Designing a minibinder for Candida albicans 3-hydroxyanthranilate 3,4-dioxygenase

The site on Candida albicans 3-hydroxyanthranilate 3,4-dioxygenase posed a problem of mixed chemistry. Hydrophobic side chains lay among acidic and basic residues and exposed backbone, so a binder had to cover the greasy surface while finding partners for any polar groups it took out of water. All the structures and binding changes described here came from a computational model, and none was observed in an experiment.

Target sequence: MVLGQPINIIKWIEENGDLLKPPVNNFCLHRGGFTIMIVGGPNERSDYHINQTPEYFYQFKGTMCLKVVDDGEFKDIFINEGDSFLLPPNVPHNPCRYENTIGIVVEQDRPAGVNDKVRWYCQKCQTVIHEVEFYLTDLGTQIKEAIVKFDADLDARTCKNCGTVNSSRRD

Starting binder, 66 residues: DEVDIDLDKYNVDEQQRMLRLAFQVLRKRKRGEPSRSPDNPYGVYSTSQVRNLIARLQDMLEGTGQ

Predicted structure:
């Protein structure tokens, strides 16, 4: 049998809610063509992700703020409890999550030749200060590695436009 | 009191499942329920050992979420 069993999300949270807190904050509920994740909070990451495929967001409990760059303009999209939201491809986004919140995120396997990017903007002047590009095969590991590398690289963190030394964590 | 498991041999999905099972052991012990089970390999370890395993897995998995 290749079919799995349904997961009751309410029961899963009752039994496994300890996984939805720092430092881990996430669990992959289903994988196969799509990656379906349950995600808690808080988080503090400053990186923006650029995915050439859409992403789906649903808030099971509490509100999140999806920070985006839409047509060159920084915007905050509040996804309240019970809201669902479909992010179009190629919109830079930074998911901001808060304590005691629970969301569902769905991403798809990437088509061949379709790269992802992780980008940092200067926290003072909003100039792009660093960007990496890769073919995504392991969502958690590849993005984490990019962040760890950025955090350790003082040159990459220093804005060439205004001189501000930036952080991998939101101010 | 480190558990002799090479965590680097496992991918993120496997590490997440290991973490879920380790937490389950602690939860059952807190409720006074039997924590040994054929479906949970970590029930044979002491509570201190399971907490150590959890800490190691949390360190490896930190920053992998969305």
């Amino acid at each position: 049998m290749v079919l799995g069993q349904p997961i009751n999300i309410i029961k899963w949270i009752e039994e496994n809610g300890d996984l939805l807190k720092p430092p881990v904050n996430n669990f992959c509920l289903h994988r196969g063509g799509f990656t379906i994740m349950i995600v808690g909070g808080p988080n503090e990451r400053s990186d923006y992700h650029i995915n050439q495929t859409p992403e789906y967001f649903y808030q099971f409990k509490g509100t999140m703020c999806l920070k985006v760059v839409d047509d060159g303009e920084f915007k905050d999209i509040f996804i309240n409890e019970g809201d669902s939201f479909l992010l179009p491809p190629n919109v830079p986004h930074n998911p901001c999550r808060y304590e005691n919140t629970i969301g569902i995120v769905v991403e798809q396997d990437r088509p061949a030749g379709v790269n992802d990017k992780v980008r940092w903007y200067c926290q003072k002047c909003q100039t792009v200060i660093h960007e990496v590009e890769f073919y995504l095969t392991d969502l958690g590991t590849q993005i984490k590695e990019a962040i760890v590398k950025f955090d350790a690289d003082l040159d990459a963190r220093t804005c060439k436009n205004c001189g501000t030394v930036n952080s991998s964590r939101r101010d | 009191d480190e558990v002799d498991i090479d965590l680097d041999k496992y991918n993120v999905d496997e590490q997440q499942r290991m973490l879920r099972l380790a937490f389950q052991v602690l939860r059952k012990r807190k409720r006074g329920e039997p924590s040994r089970s054929p479906d949970n390999p970590y029930g044979v370890y002491s509570t201190s050992q399971v907490r150590n395993l959890i800490a190691r897995l949390q360190d490896m998995l930190e920053g992998t979420g969305q």

The binder began with its first helix against the target's E15 to R31 stretch. Its second helix met target P23 and V24, and its C-terminal tail reached toward target R45, R97 and K144. Each step was made from the best design so far, called the reference, and compared with it.

1. The first mutation was L19G, in helix 1, where the binder's leucine rested against the target's own L19 and V24. Predicted binding was greatly reduced, and the starting design remained the reference. The model could no longer place the binder reliably. Glycine probably left a hydrophobic gap, and its flexibility may also have weakened the helix.

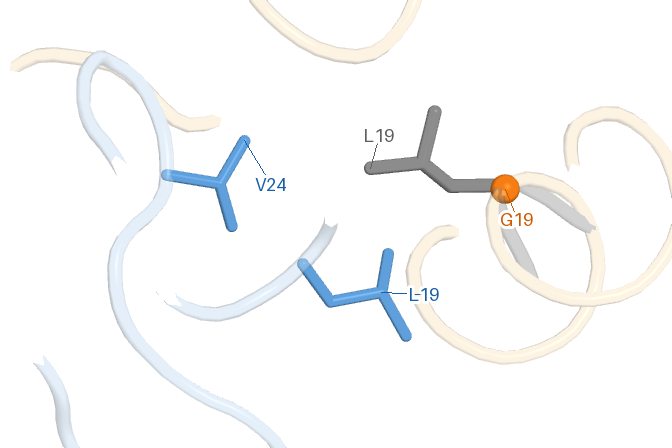
L19G, laid onto the earlier design's pose, with the old side chain in gray, the new residue in orange and target L19 and V24 in blue. Throughout, dashed lines are the polar contacts of just the one model drawn; the description keeps to bonds found in a majority of the models.

2. Q58W replaced a helix 2 glutamine that lay against target P23 and V24. The mutation was predicted to destabilize the complex severely and was dropped. No dependable binding geometry emerged. Although the neighboring target residues were nonpolar, there may simply have been too little room for a rigid indole ring.

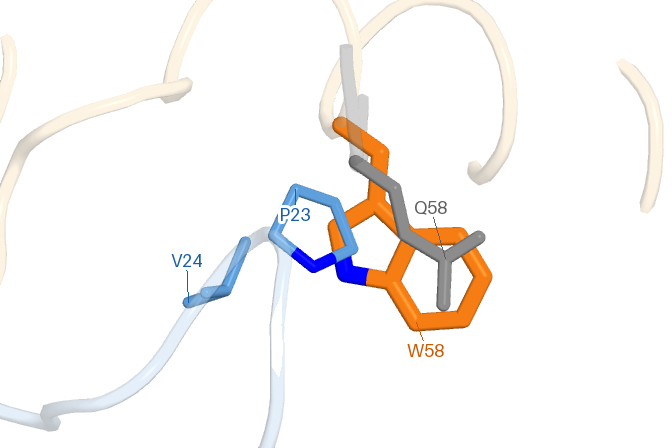
Q58W beside target P23 and V24.

3. F23K put lysine in place of a helix 1 phenylalanine that contacted target D18 and L19. By the model, this variant was less likely to bind, so the reference stood. Its position on the target was uncertain, leaving no contacts to interpret. In this sequence, lysine apparently did not make up for the lost aromatic packing.

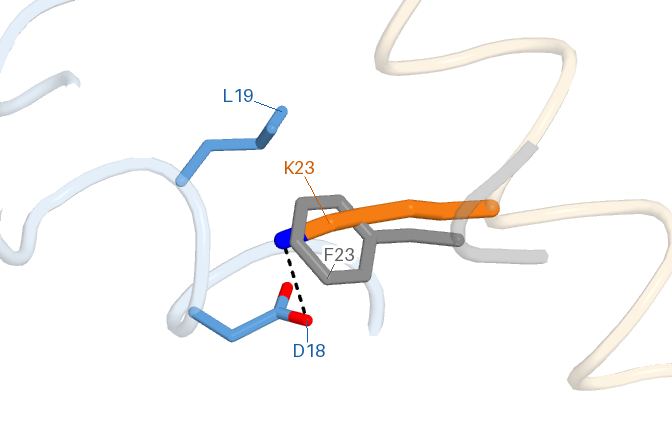
F23K beside target D18 and L19.

4. E62A shortened a residue just past helix 2, which touched target P23 and made a backbone hydrogen bond to target K144. Predicted binding was essentially unchanged, and the mutation was not carried forward. Alanine kept both interactions, although binder T64 lost its packing against K144. The glutamate's carboxylate therefore seemed to contribute little.

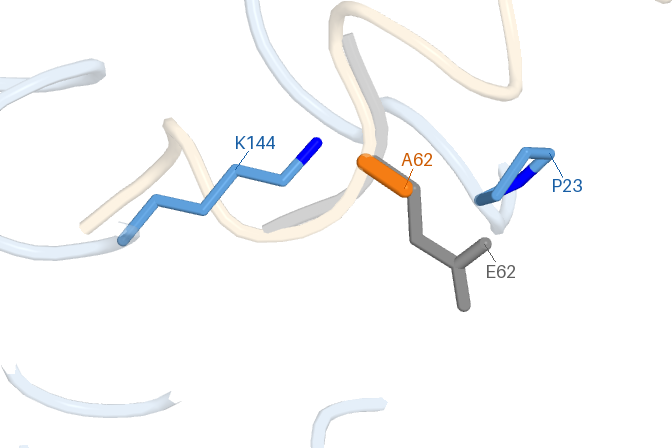
E62A with target P23 and K144.

5. This step combined L19T, R20H, E62R and G65A. In helix 1, L19 had contacted target L19 and V24, and R20 had lain against target N16, L19 and F27. In the tail, E62 had met target P23 and K144, and the G65 backbone had bonded to target R45. The modelled interface deteriorated sharply, and the set was discarded. With no well-defined complex, the cause could not be assigned, though a small, polar threonine at position 19 was a reasonable suspect after step 1.

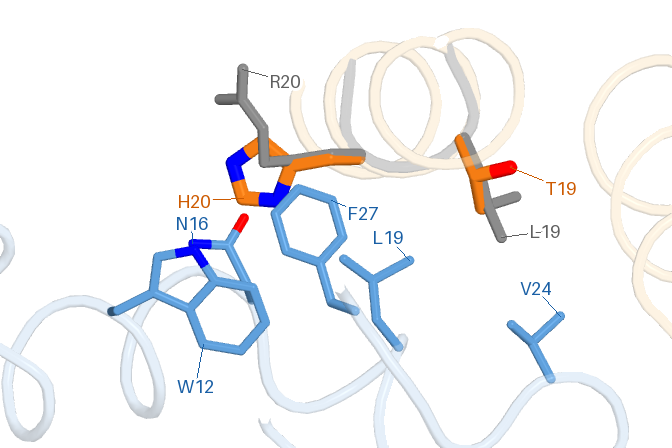
R20H and L19T, laid onto the earlier design's pose, with target W12, N16, L19, V24 and F27.

6. F23M and L61T changed one residue in each helix: the phenylalanine against target D18 and L19, and the leucine against target V24. The pair was far less likely to bind, by the model, and neither mutation was kept. The binder found no convincing placement. Altering hydrophobic packing on both helices may have been too much, but the two effects could not be separated.

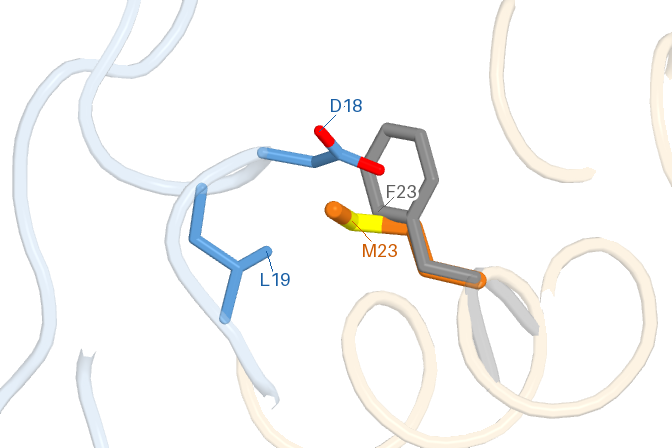
F23M, laid onto the earlier design's pose, near target D18 and L19.

7. R20M exchanged the helix 1 arginine that lay across target N16, L19 and F27. It was predicted to stabilize the complex and became the new reference. Methionine kept those contacts and also reached target W12. Elsewhere, binder Q24 gained a hydrogen bond to target N16, while the Q66 backbone lost its bond to target R97. A flexible, uncharged side chain probably suited this largely hydrophobic patch better than arginine, whose charged end is costly to remove from water.

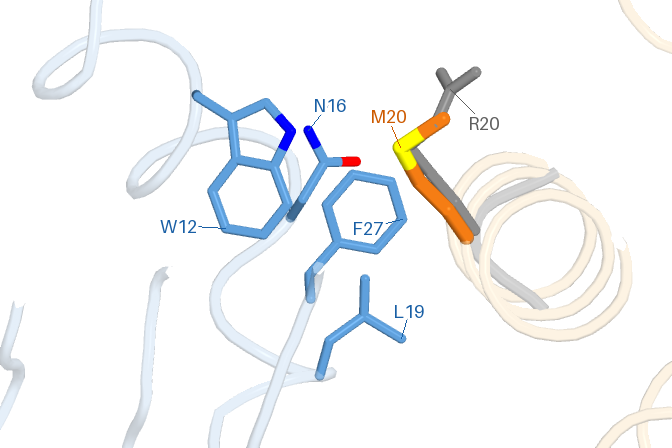
R20M among target W12, N16, L19 and F27.

8. E62Q removed the charge from the tail residue that touched target P23 and bonded through its backbone to K144. The modelled interface was about as good as before, so the R20M design stayed the reference. Glutamine preserved both contacts, and the bond from binder Q66 to target R97 returned. As with alanine, the result suggested that the charge here mattered little.

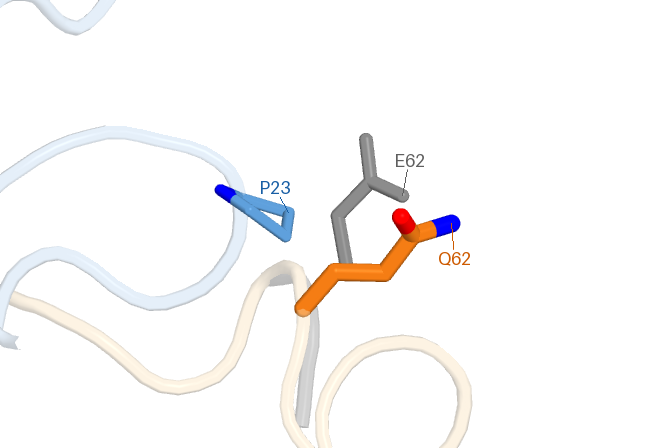
E62Q next to target P23.

9. F23K was made again, now alongside M20, replacing the phenylalanine that sat against target D18 and L19. Predicted binding improved, and the lysine joined the reference. It formed a salt bridge with D18 while still touching L19. Binder V12 gained contact with target D138 and G140, and binder D13 with target C28. In exchange, binder Q16 lost a hydrogen bond to target N26, Q24 lost its bond to target N16, and binder L19 drew away from target V24.

Only position 20 distinguished this variant from that of step 3. Perhaps lysine had been unfavorable with a positive arginine one helical turn away, or perhaps methionine supplied enough hydrophobic anchoring to make the phenylalanine dispensable. Either way, the predicted value of the mutation depended on its neighbor.

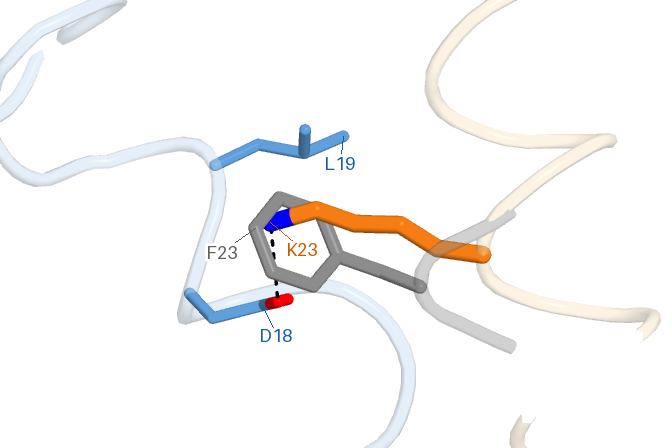
F23K with target D18 and L19.

10. N11T, R17Y, Q58E and G63Y came together. Q58 had rested on target P23, while the others had only grazed the target: N11 at D138, R17 at F27 to L29, and G63 at P23, G140 and K144. The combination was predicted to destabilize the complex and was set aside. Y63 lay against target R45, K144 and I147 and made a backbone bond to R45, while the other substitutions added no contacts of their own. Binder Q16 and R27 gained polar interactions, but the tail lost backbone bonds to target K144 and N43, and V12 lost target D138. Fitting tyrosine into a glycine position may have distorted the tail, although no single mutation could be blamed.

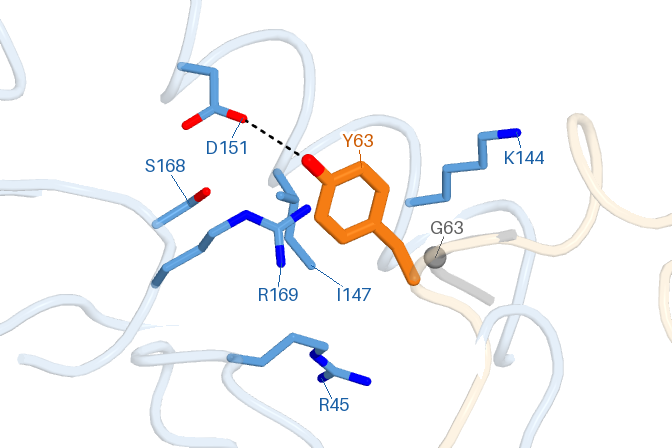
G63Y with nearby target residues, including R45, K144 and I147.

11. Q16N removed one methylene from a helix 1 glutamine that lay on target F27 and hydrogen-bonded to the backbone of target N26 and C28. Predicted binding was much reduced, and the reference kept glutamine. Asparagine still reached N26 and F27 but missed C28. Binder V12, D13 and T64 also lost some packing, while N11 gained contact with target D138. The shorter side chain probably could not span the backbone groups of this strand.

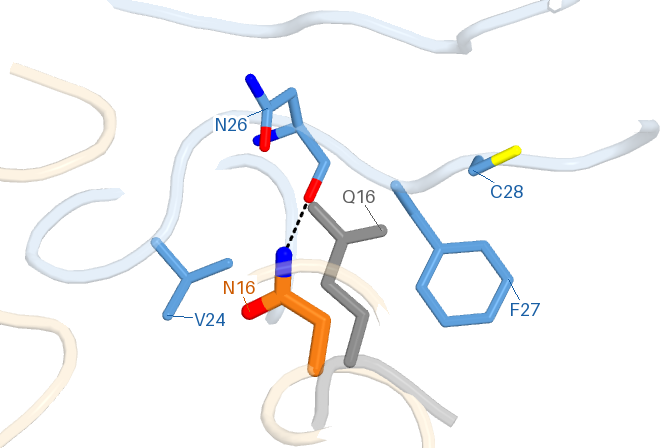
Q16N beside target V24, N26, F27 and C28.

12. M20Y placed an aromatic ring where methionine had nestled among target W12, N16, L19 and F27. By the model, the variant was much less likely to bind, and it was dropped. It had no clear docked arrangement. Since methionine had also outperformed arginine, the patch seemed to prefer a pliable, nonpolar side chain of moderate size.

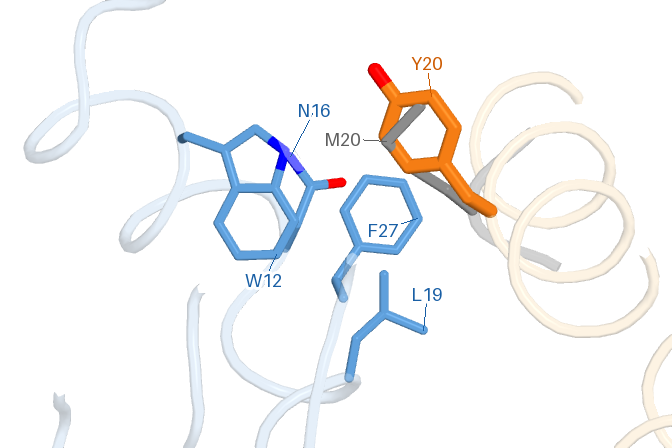
M20Y among target W12, N16, L19 and F27.

13. L61I swapped the helix 2 leucine on target V24 for its isomer. The modelled interface deteriorated badly, so leucine stayed. Isoleucine still touched V24, but binder Q16 lost its bond to the target C28 backbone, E62 its bond to target K144, and V12 its contact with target D138. New contacts from binder Q16 and R17 evidently did not compensate. Branching closer to the backbone may have shifted how the whole binder sat.

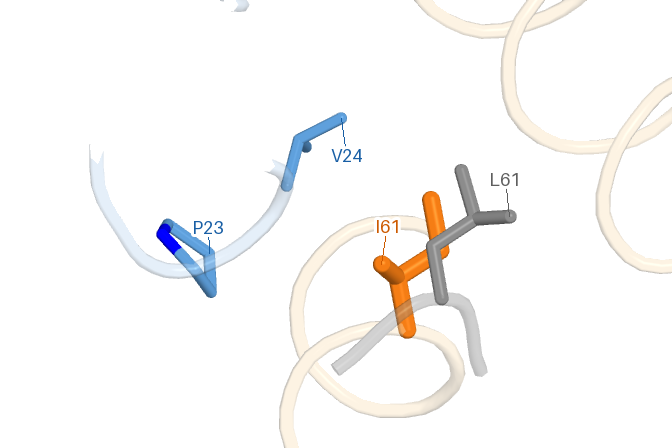
L61I near target P23 and V24.

14. N11I, V12A, D13K and D59K were introduced at once. V12 had contacted target D138 and G140, and D13 had touched target C28 and formed a salt bridge with R31. N11 and D59 had only brushed target D138 and K144, respectively. The set was predicted to destabilize the complex greatly and was rejected. The model gave no trustworthy placement. Turning the partner of R31 into a positive residue was a plausible cause, but trimming V12 or either other change could have contributed.

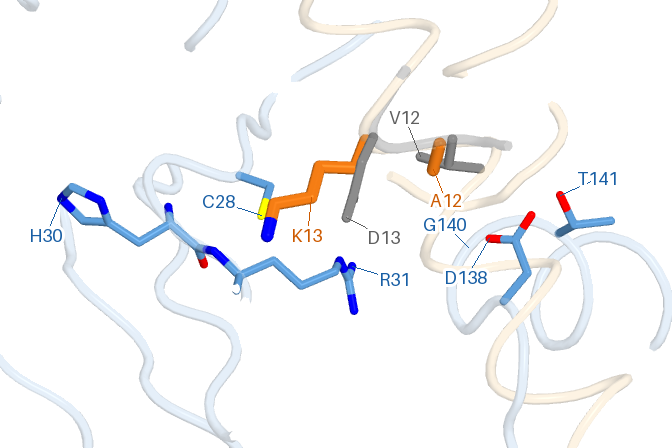
V12A and D13K, laid onto the earlier design's pose, with target residues including C28, R31, D138 and G140.

15. Q16E and R27K both altered helix 1. Q16 had lain on target F27 and bonded to the backbone of N26 and C28, while R27 had touched target E15 and bonded to its backbone. The modelled interface improved, and both mutations entered the reference. E16 kept the F27 contact and the C28 backbone bond, and now bonded to the N26 side chain. K27 kept the E15 backbone bond and added a salt bridge to target D18. The binder's Q66 backbone traded target N43 for N26 and R97. Glutamate preserved the reach that asparagine lacked, and lysine complemented an acidic patch, so either or both might have produced the gain.

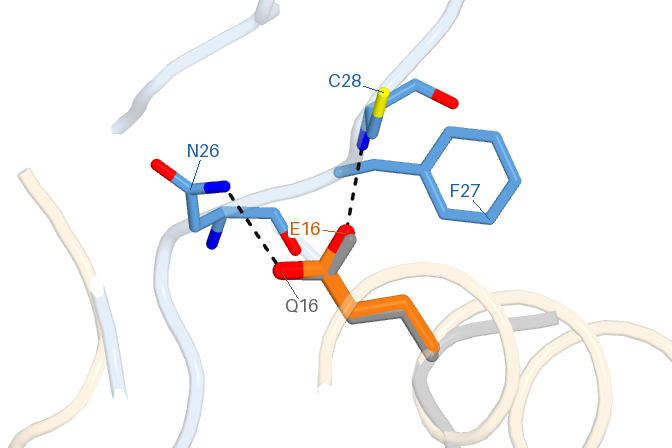
Q16E beside target N26, F27 and C28.

16. This step brought in N11T, R36E, Q58E and E62D. N11 had been at the fringe of target D138, and R36, in a loop, had no lasting contact with the target. Q58 and E62 both touched target P23, with E62 also bonding to K144. The variant was more likely to bind, by the model, and became the reference. T11 settled against D138, and the V12 backbone gained a hydrogen bond to that residue, while E58 and D62 kept their predecessors' contacts. A closer fit at D138 or a more negative overall charge may have helped. N11T and Q58E had also been part of the unfavorable set in step 10, and neither was tested alone.

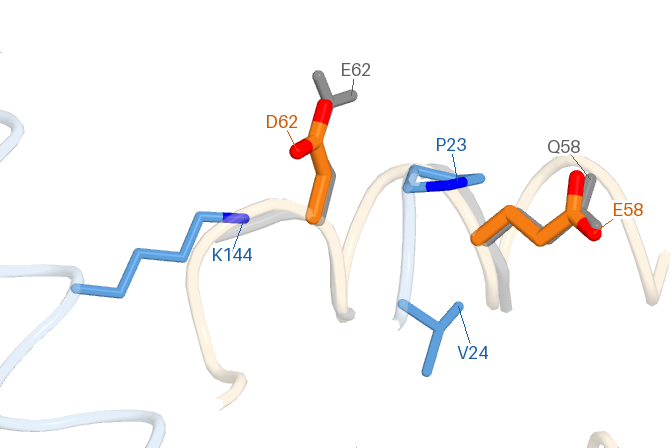
E62D and Q58E with target P23, V24 and K144.

17. Q66H changed the binder's C-terminal residue, which lay against target M37 and L139 and made backbone bonds to target N26 and R97. Predicted binding was reduced, and glutamine was retained. Histidine kept all of those interactions and added contact with target V39, so the contacts did not explain the decline.

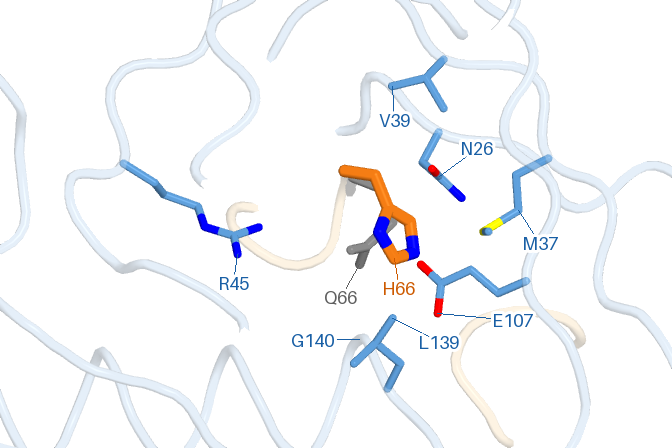
Q66H among target residues including N26, M37, V39 and L139.

The best design was the reference from step 16, carrying N11T, Q16E, R20M, F23K, R27K, R36E, Q58E and E62D. Its predicted binding was far better than that of the starting design, and the model placed it on the target with confidence.

Final binder: DEVDIDLDKYTVDEQERMLMLAKQVLKKRKRGEPSESPDNPYGVYSTSQVRNLIARLEDMLDGTGQ

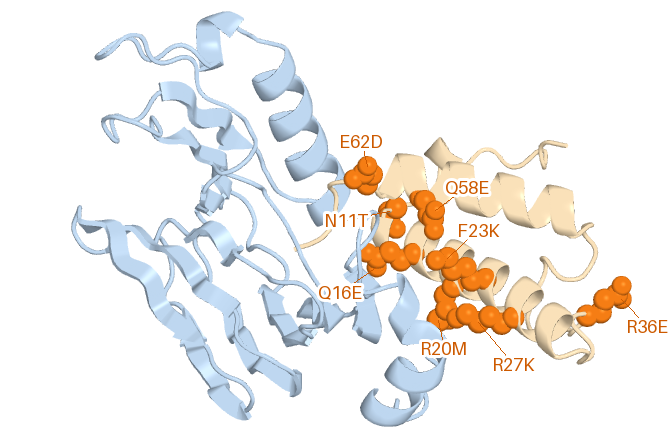
The whole final complex, with the target in pale blue, the binder in pale orange and side chains that differ from the start as orange spheres.

Overall, the predictions favored a closely fitted hydrophobic center: leucines at binder positions 19 and 61 against target L19 and V24, and methionine at 20 reaching target W12 and F27. Around it they favored a polar side chain of glutamine or glutamate length at 16, for the target's N26 to C28 strand, and lysines at 23 and 27 facing target D18. Lysine at 23 helped only once M20 was present, and lysine at 27 was tested only together with E16. The best design also retained V12 near target D138, an aspartate at 13 opposite target R31, and a tail that hydrogen-bonded through its backbone. In that tail, position 62 tolerated several side chains, while 66 preferred glutamine to histidine.

The predictions argued against glycine at 19, large aromatic rings at 20 or 58, a shortened side chain at 16 and beta-branching at 61. A positive charge at 13 and a bulky residue at 63 also looked worth avoiding, though that evidence came only from combined mutations.